A tryptophan on a helix of bacterial L-sorbose 1-phosphate reductase is the landmark of this binding site, and the design set against it is a three-helix minibinder of 73 residues. All structures and binding effects here are computed estimates that only experiments could confirm.

Target sequence: MQTTTALRLYGKRDLRLETFELPAMQDDEILARVVTDSLCLSSWKEANQGEDHKKVPDDVATNPIIIGHEFCGEIIAVGKKWQHKFHAGQRYVIQANLQLPDRPDCPGYSFPWIGGEATHVVIPNEVMEQDWFAFLGRRYLV

Starting binder: SNMSLATLDLHSRMATEGRPVMEKQNRRIKRKYGIDLLAPGVDPDEVEKTPEGRRIVNELMRLVREEFIRMLQ

Folding the sequences together gives this model.
């Protein structure tokens, strides 16, 4: 089990910095660490709106989400389903709201185990399948 | 580098205690650029779609972070 420290949103202006155990990564999920260096304005406004934000679940008071919808990091472990495409040590970027703005959900607004304001995340299958990722590869030879 | 506990603590405090600082710095941004980034109808993600909008949003958040850090010392 991986321990994480994250900013969890429980409601309007109810943001809590908490340390807890992430659920065990499933065969269709990815465990990753996060590298992010600033609180974005969108996340600040989200924290003030709570469940009034269209992408924050109505039940956030009992099932809090992790905020931060633009972040990068590094993969720690890859579930069996995704091992043909991804590997540990690979760097990633998530900017899901810019890529899929019309969806009712988004990492950093809608999910309990993934958001940019965390040390570690579990990337669920539904996020993996939505193609919200851009991967930082080595592509420059100079 | 990794997301640090100190950075998370700062962000937590900015989000929960930072409204007066945010409003103060937003008034400066509004005077300088003519945009009210805190207005209910303004979506920062839409503003950030242009390089200019991104720079303005980033300036606001930098000013807020800097002032908030000073207040904690």
């Amino acid at each position: 089990m991986q321990t994480t420290t994250a900013l969890r949103l429980y409601g309007k202006r109810d943001l809590r910095l908490e340390t807890f155990e992430l659920p065990a990564m499933q065969d269709d999920e990815i465990l990753a660490r996060v590298v992010t260096d600033s609180l974005c304005l969108s996340s600040w406004k989200e924290a003030n709106q709570g469940e009034d934000h269209k992408k924050v679940p109505d039940d956030v008071a009992t099932n809090p989400i992790i905020i931060g919808h633009e972040f990068c990091g590094e993969i720690i472990a890859v579930g069996k389903k995704w091992q043909h495409k991804f590997h540990a040590g690979q760097r990633y970027v998530i900017q899901a709201n810019l890529q899929l703005p019309d969806r009712p959900d988004c990492p950093g607004y809608s999910f309990p185990w993934i958001g940019g304001e965390a040390t570690h995340v579990v990337i669920p299958n539904e996020v993996m399948e939505q193609d919200w990722f851009a991967f930082l590869g080595r592509r420059y030879l100079v | 580098s990794n997301m640090s506990l100190a950075t998370l603590d700062l962000h937590s405090r900015m989000a929960t205690e930072g409204r007066p600082v945010m409003e103060k710095q937003n008034r400066r941004i509004k005077r300088k650029y003519g945009i009210d980034l805190l207005a209910p109808g303004v979506d920062p993600d839409e503003v950030e779609k242009t390089p200019e909008g991104r720079r303005i949003v980033n300036e606001l958040m930098r000013l807020v972070r800097e002032e908030f850090i000073r207040m904690l010392q």

The tryptophan is target W44, and binder R19, M22 and L38 lie against it. The binder's first helix runs past target T5, E117 and L39, the following loop offers backbone hydrogen bonds to target K45, the second helix meets target S42, and the third covers target L41. Mutations always refer to the binder. Each variant is built on and compared with the current lead, initially the starting design.

M14Q+P44A changes a first-helix methionine that contacts target L39 and W44, and a second-helix proline resting on target L41, S42 and K45. The variant is far less likely to bind, by the model. The binder adopts a different pose, with Q14 grazing target T19 and A44 against target W44. Either original residue may help to set the binder's orientation.

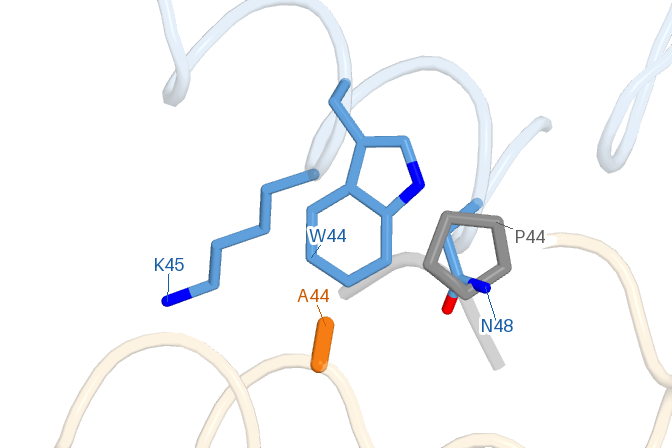
P44A near target W44, K45 and N48, with the old binder laid onto the new pose, the old side chain in gray, the new one in orange and target residues in blue. Each close-up shows one of several predicted models, with close polar atoms joined by dashes; the text goes by what most predictions agree on, which may be fewer bonds.

R19I+D45G replaces an arginine that lies on target W44 and hydrogen-bonds to N48, and a second-helix aspartate bonded to target S42, H69 and N97. The pair is predicted to be neutral and is not kept. I19 contacts target W44 and R13, while G45 only brushes target S42. Removing the aspartate's charge from beside target E70 may offset the lost hydrogen bonds.

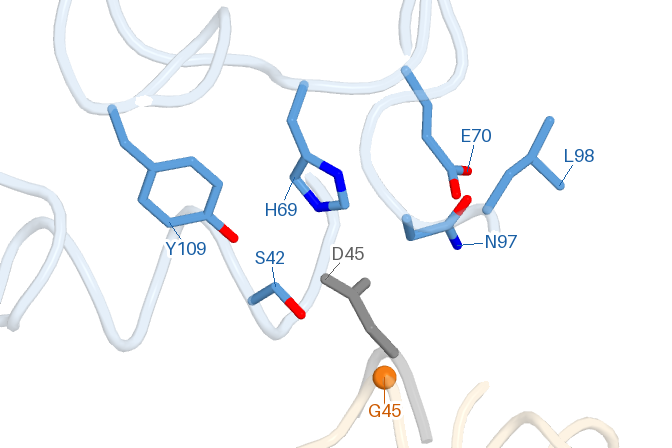
D45G with target S42, H69, E70 and N97.

M3F+T16W puts aromatic rings at two sites. M3, in the opening loop, pairs its backbone with target V34 and contacts T36, E117 and A118, while T16 in the first helix skims target L15. The modelled interaction gets weaker. Neither ring makes more than glancing contact, and the backbone bonds to target V34 and W44 disappear. A flexible methionine may fit this surface better than a rigid ring.

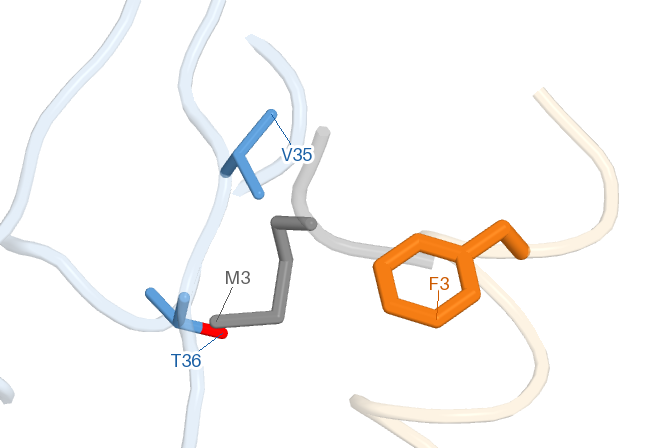
M3F beside target V35 and T36, with the old binder laid onto the new pose.

K49V+R65L replaces a second-helix lysine with no lasting target contact and a third-helix arginine at the edge of target D37 and S38. It scores below the current lead. Neither new residue engages the target, and hydrogen bonds from binder H11 to target L39 and from binder D45 to target H69 are lost. The cost may be indirect, or may reflect removing a positive charge near target D37.

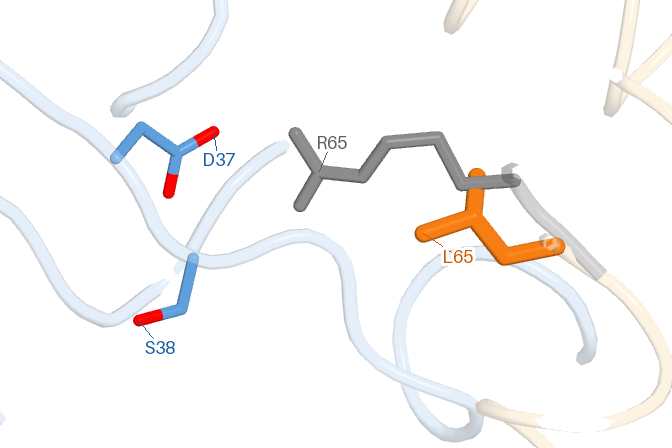
R65L near target D37 and S38.

D9E+S12F enlarges two first-helix residues that only just reach the target, D9 at target L17 and S12 at target L7 and L17. The pair is predicted to stabilize the complex and becomes the current lead. F12 spreads across target L7, L15, R16 and L17, and E9 also meets L17, which binder L8 releases. Covering these leucine-rich strands with a nonpolar ring is a plausible source of the gain, although the two mutations are not tested separately.

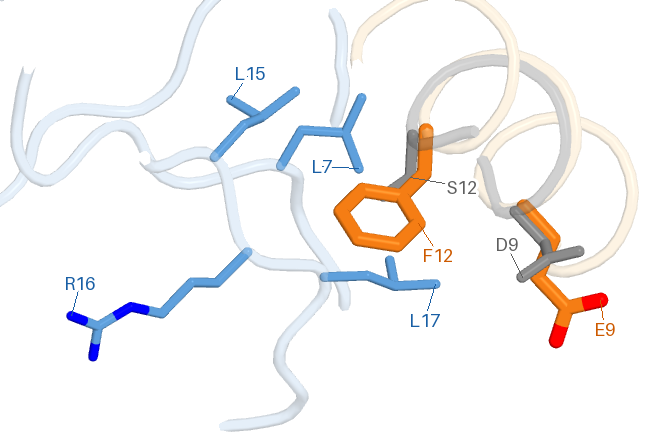
S12F and D9E with target L7, L15, R16 and L17.

L8F+M22V alters the first helix where L8 contacts target T5, E117 and A118 and M22 bridges target L41 and W44. The change is predicted to be deleterious. F8 additionally reaches target L7, L17 and T119, but V22 loses target L41, and binder M3 loses its backbone bond to target V34. The ring may crowd the opening loop, or valine may be too short to bridge the gap.

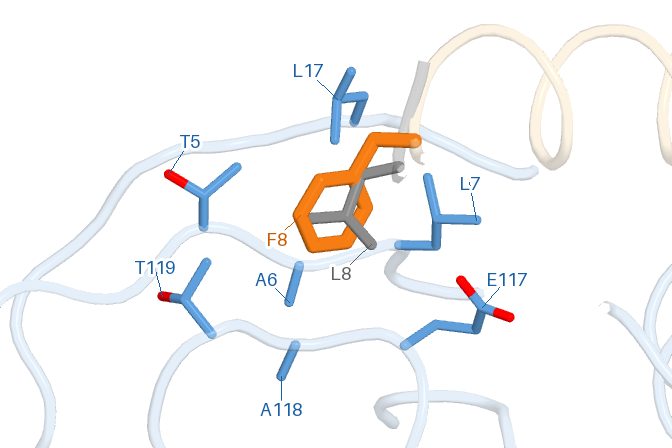
L8F among target T5, L7, L17, E117, A118 and T119.

F12Y+R19M adds a hydroxyl to the ring on the target's leucine patch and replaces the arginine at target W44 and N48. The modelled interaction gets weaker. Y12 keeps the same neighbors, and M19 stays on target W44 without bonding to N48. That bond may contribute, but the neutral R19I+D45G also lacks it, so its loss is an incomplete explanation.

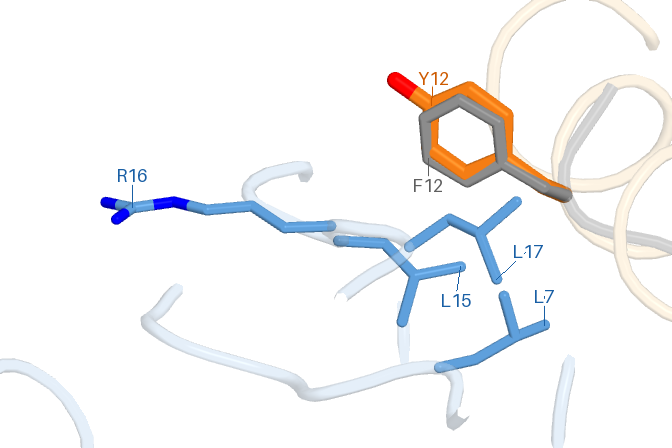
F12Y against target L7, L15, R16 and L17.

L38Q+P44T changes a loop leucine that, in the current lead, lightly touches target L41, W44 and K45, along with the proline on target L41, S42 and K45. The variant is less likely to bind, by the model. Q38 remains peripheral and T44 hydrogen-bonds to target S42, but binder A39 and D45 lose their bonds to target K45 and H69, respectively. Proline's rigidity may help to keep this stretch of backbone in place.

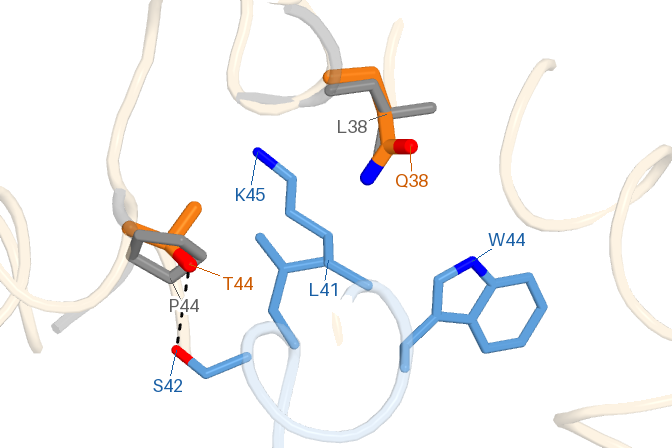
P44T and L38Q with target L41, S42, W44 and K45.

F12H+L38F swaps the ring covering the target's leucine patch for a more polar one and enlarges the same loop leucine. It is predicted to destabilize the complex. H12 bonds to the backbone of target L15 but leaves R16. F38 settles on target L41 and W44, while binder M22 loses L41. The new hydrogen bond may not repay the reduced nonpolar cover, and F38 may compete with M22 for space.

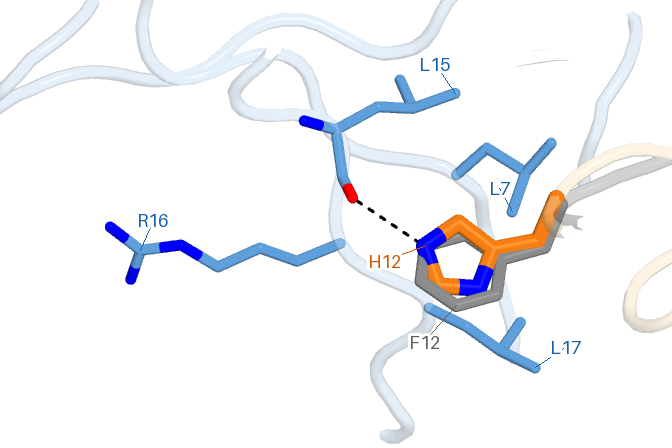
F12H with target L7, L15, R16 and L17.

A15D+R19L replaces a first-helix alanine just within reach of target L15, L39 and W44, and the arginine at target W44 and N48. The variant scores below the current lead. D15 presses into those three nonpolar neighbors, and L19 retains target W44 without the bond to N48. Burying a carboxylate is a likely penalty, since it must shed water without finding a countercharge.

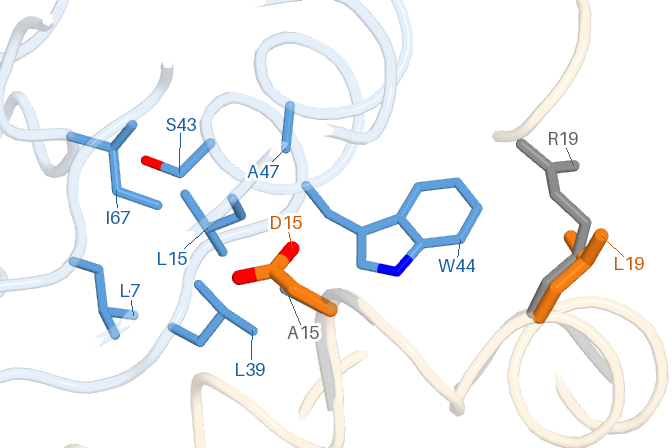
A15D and R19L near target L15, L39 and W44.

E48N+R54H removes two charges near target E70: the like charge of E48 in the second helix and the salt bridge from R54 in the third. The modelled interaction is about unchanged, and the current lead stays. Neither replacement holds a contact with the target. Losing a repulsion and an attraction together may simply cancel out.

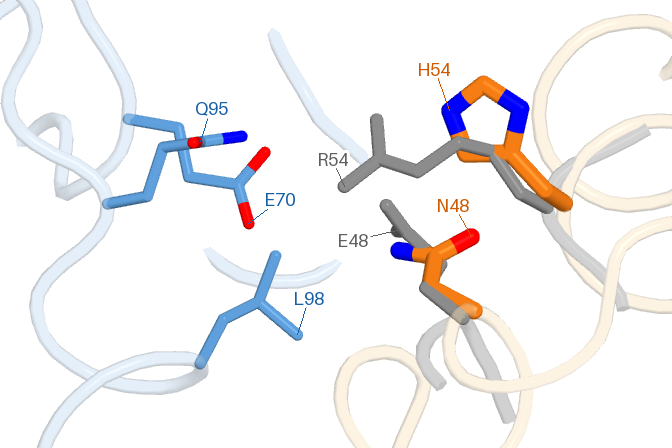
R54H and E48N near target E70, Q95 and L98.

N2G+E9K removes a side chain hydrogen-bonded to target R33 and reverses the charge of one lying on target L17. The pair is predicted to be neutral and is not carried forward. G2 grazes target V34 and V35, and K9 only skims target L17, which suggests that neither original contact is essential.

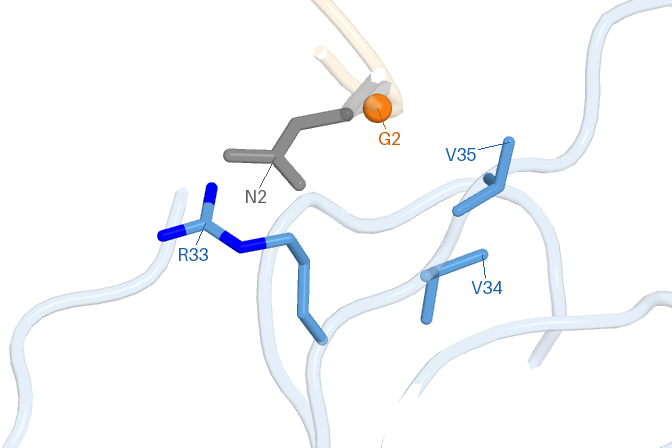
N2G beside target R33, V34 and V35.

L37Y+M61H changes two residues on target L41, a loop leucine whose backbone also bonds to target K45 and a third-helix methionine. The change is predicted to be deleterious. Y37 preserves the leucine's contacts, while H61 adds target C40 and a hydrogen bond to the backbone of L41. These contacts do not explain the decline, though partly burying polar groups could carry a cost.

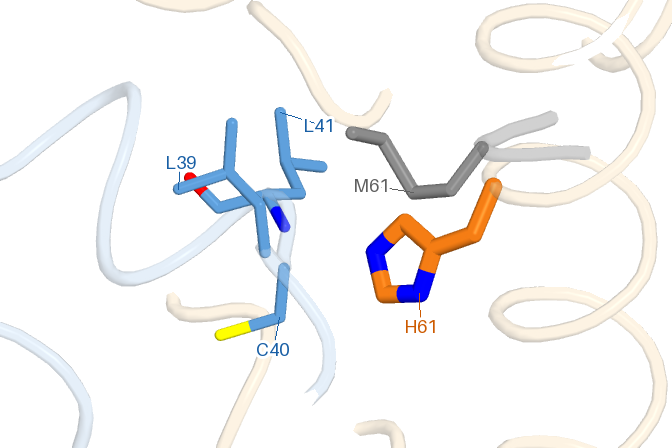
M61H with target L39, C40 and L41.

K49Q+V64F changes a lysine that now brushes target P101 and a third-helix valine with no consistent target contact. The modelled interaction gets stronger, and this variant becomes the current lead, retaining D9E+S12F. F64 reaches target W44, whereas Q49 stays clear of the target. An aromatic ring spanning a gap that valine cannot fill is the likeliest reason, although a contribution from K49Q cannot be excluded.

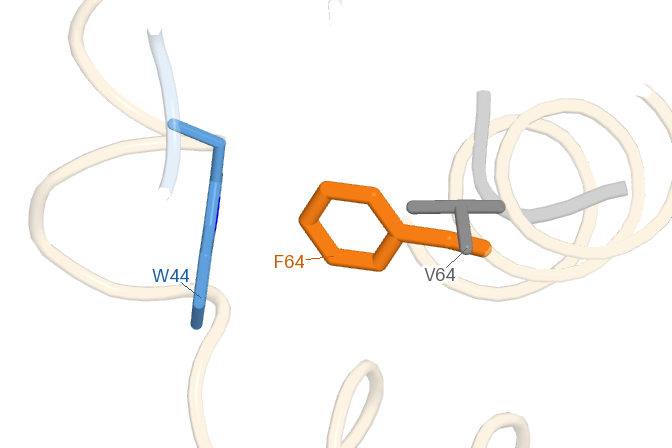
V64F beside target W44.

F12Y+D45E puts tyrosine on the target's leucine patch and lengthens the aspartate bonded to target S42, H69 and N97. It scores about level with the current lead, which stays. Y12 covers the same patch, and E45 holds only target H69. As with D45G, the full set of aspartate hydrogen bonds appears dispensable.

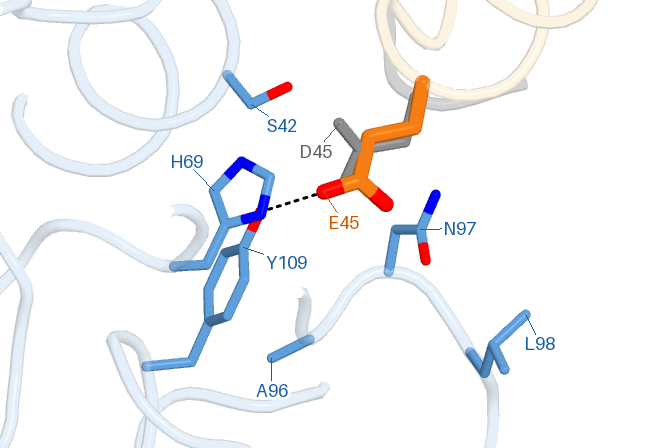
D45E with target S42, H69 and N97.

L37Q+A39V alters two loop residues whose backbones bond to target K45, with L37 also lying on target L41. The pair is predicted to destabilize the complex severely. The pose shifts, both new residues lose hold of the target, and binder L38, P44 and D45 give up contacts too. Glutamine may be a poor partner for target L41, or branched valine may distort the loop. Even backbone bonds can depend on the side chains that position them.

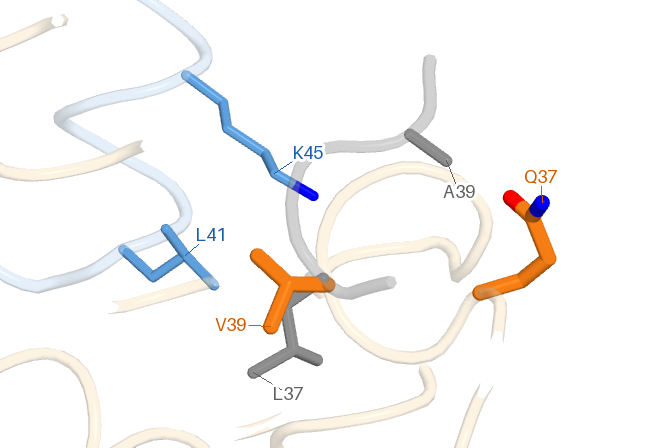
L37Q and A39V near target L41 and K45, with the old binder laid onto the new pose.

N2D+L8A changes the asparagine bonded to target R33 and trims the leucine on target T5, E117 and A118. The variant is about as likely to bind as the current lead, by the model, and is not kept. Both new residues make only faint contact. Binder M3 moves onto target E117 and T119, perhaps making up for some of the missing leucine.

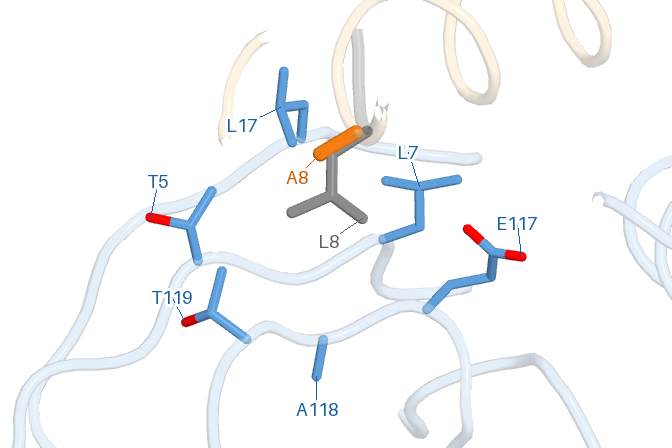
L8A among target T5, L7, L17, E117, A118 and T119.

L5Q+A39S makes two positions polar, the first-helix leucine on target T5 and the loop alanine bonded to target K45. The pair is predicted to be neutral, leaving the current lead in place. Q5 only skims target T5 and L17, while S39 keeps the backbone bond. The loop apparently accepts a small polar side chain here.

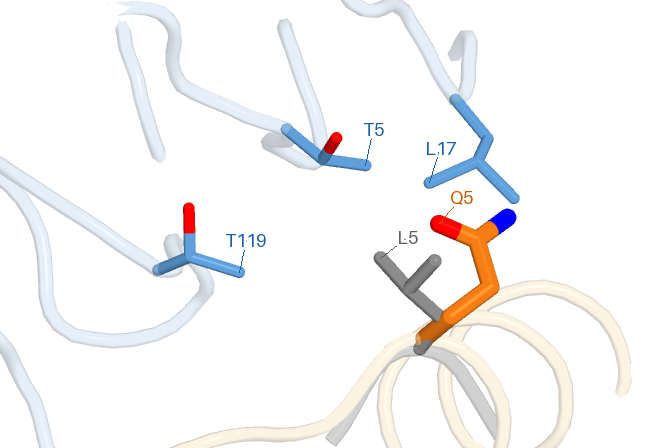
L5Q near target T5, L17 and T119.

The best design overall carries D9E+S12F+K49Q+V64F. It scores far above the starting binder, and its interface is predicted with confidence.

Final binder: SNMSLATLELHFRMATEGRPVMEKQNRRIKRKYGIDLLAPGVDPDEVEQTPEGRRIVNELMRLFREEFIRMLQ

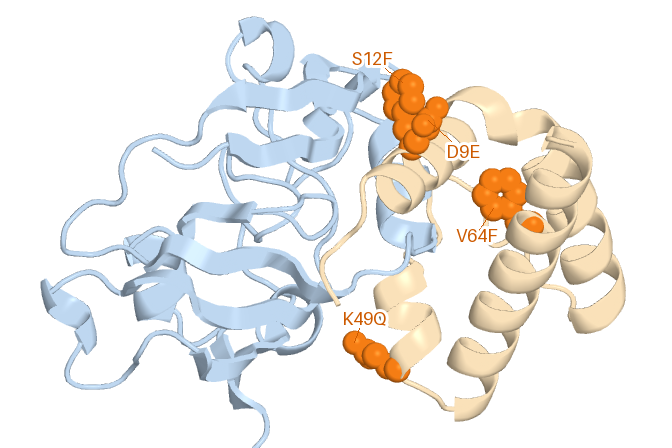
The whole final complex, with the target in pale blue, the binder in pale orange and the side chains that differ from the start as orange spheres.

The predictions favor a binder that covers two nonpolar areas of this target. An aromatic ring at binder position 12 suits the strands bearing target L7, L15 and L17, with phenylalanine the best supported and tyrosine giving mixed results. Phenylalanine at binder position 64 adds cover on target W44, while binder M22, L37, V57, L60 and M61 surround target L41. The predictions also favor keeping the binder's flexible M3, nonpolar M14 and rigid P44, along with a small residue at position 39 in the loop that bonds to target K45. Because the mutations come in pairs, each of these preferences is an inference.

Binder positions 2, 5, 9 and 45 appear more forgiving, and position 8 tolerates a smaller side chain. The changes to avoid are a charge at position 15, polar replacements around target L39, L41 and W44, and bulky rings at positions 3 and 8. Replacing R19 or R65 also calls for caution. An added hydrogen bond is no guarantee of stronger predicted binding here, whereas both gains accompany new aromatic packing on a nonpolar surface.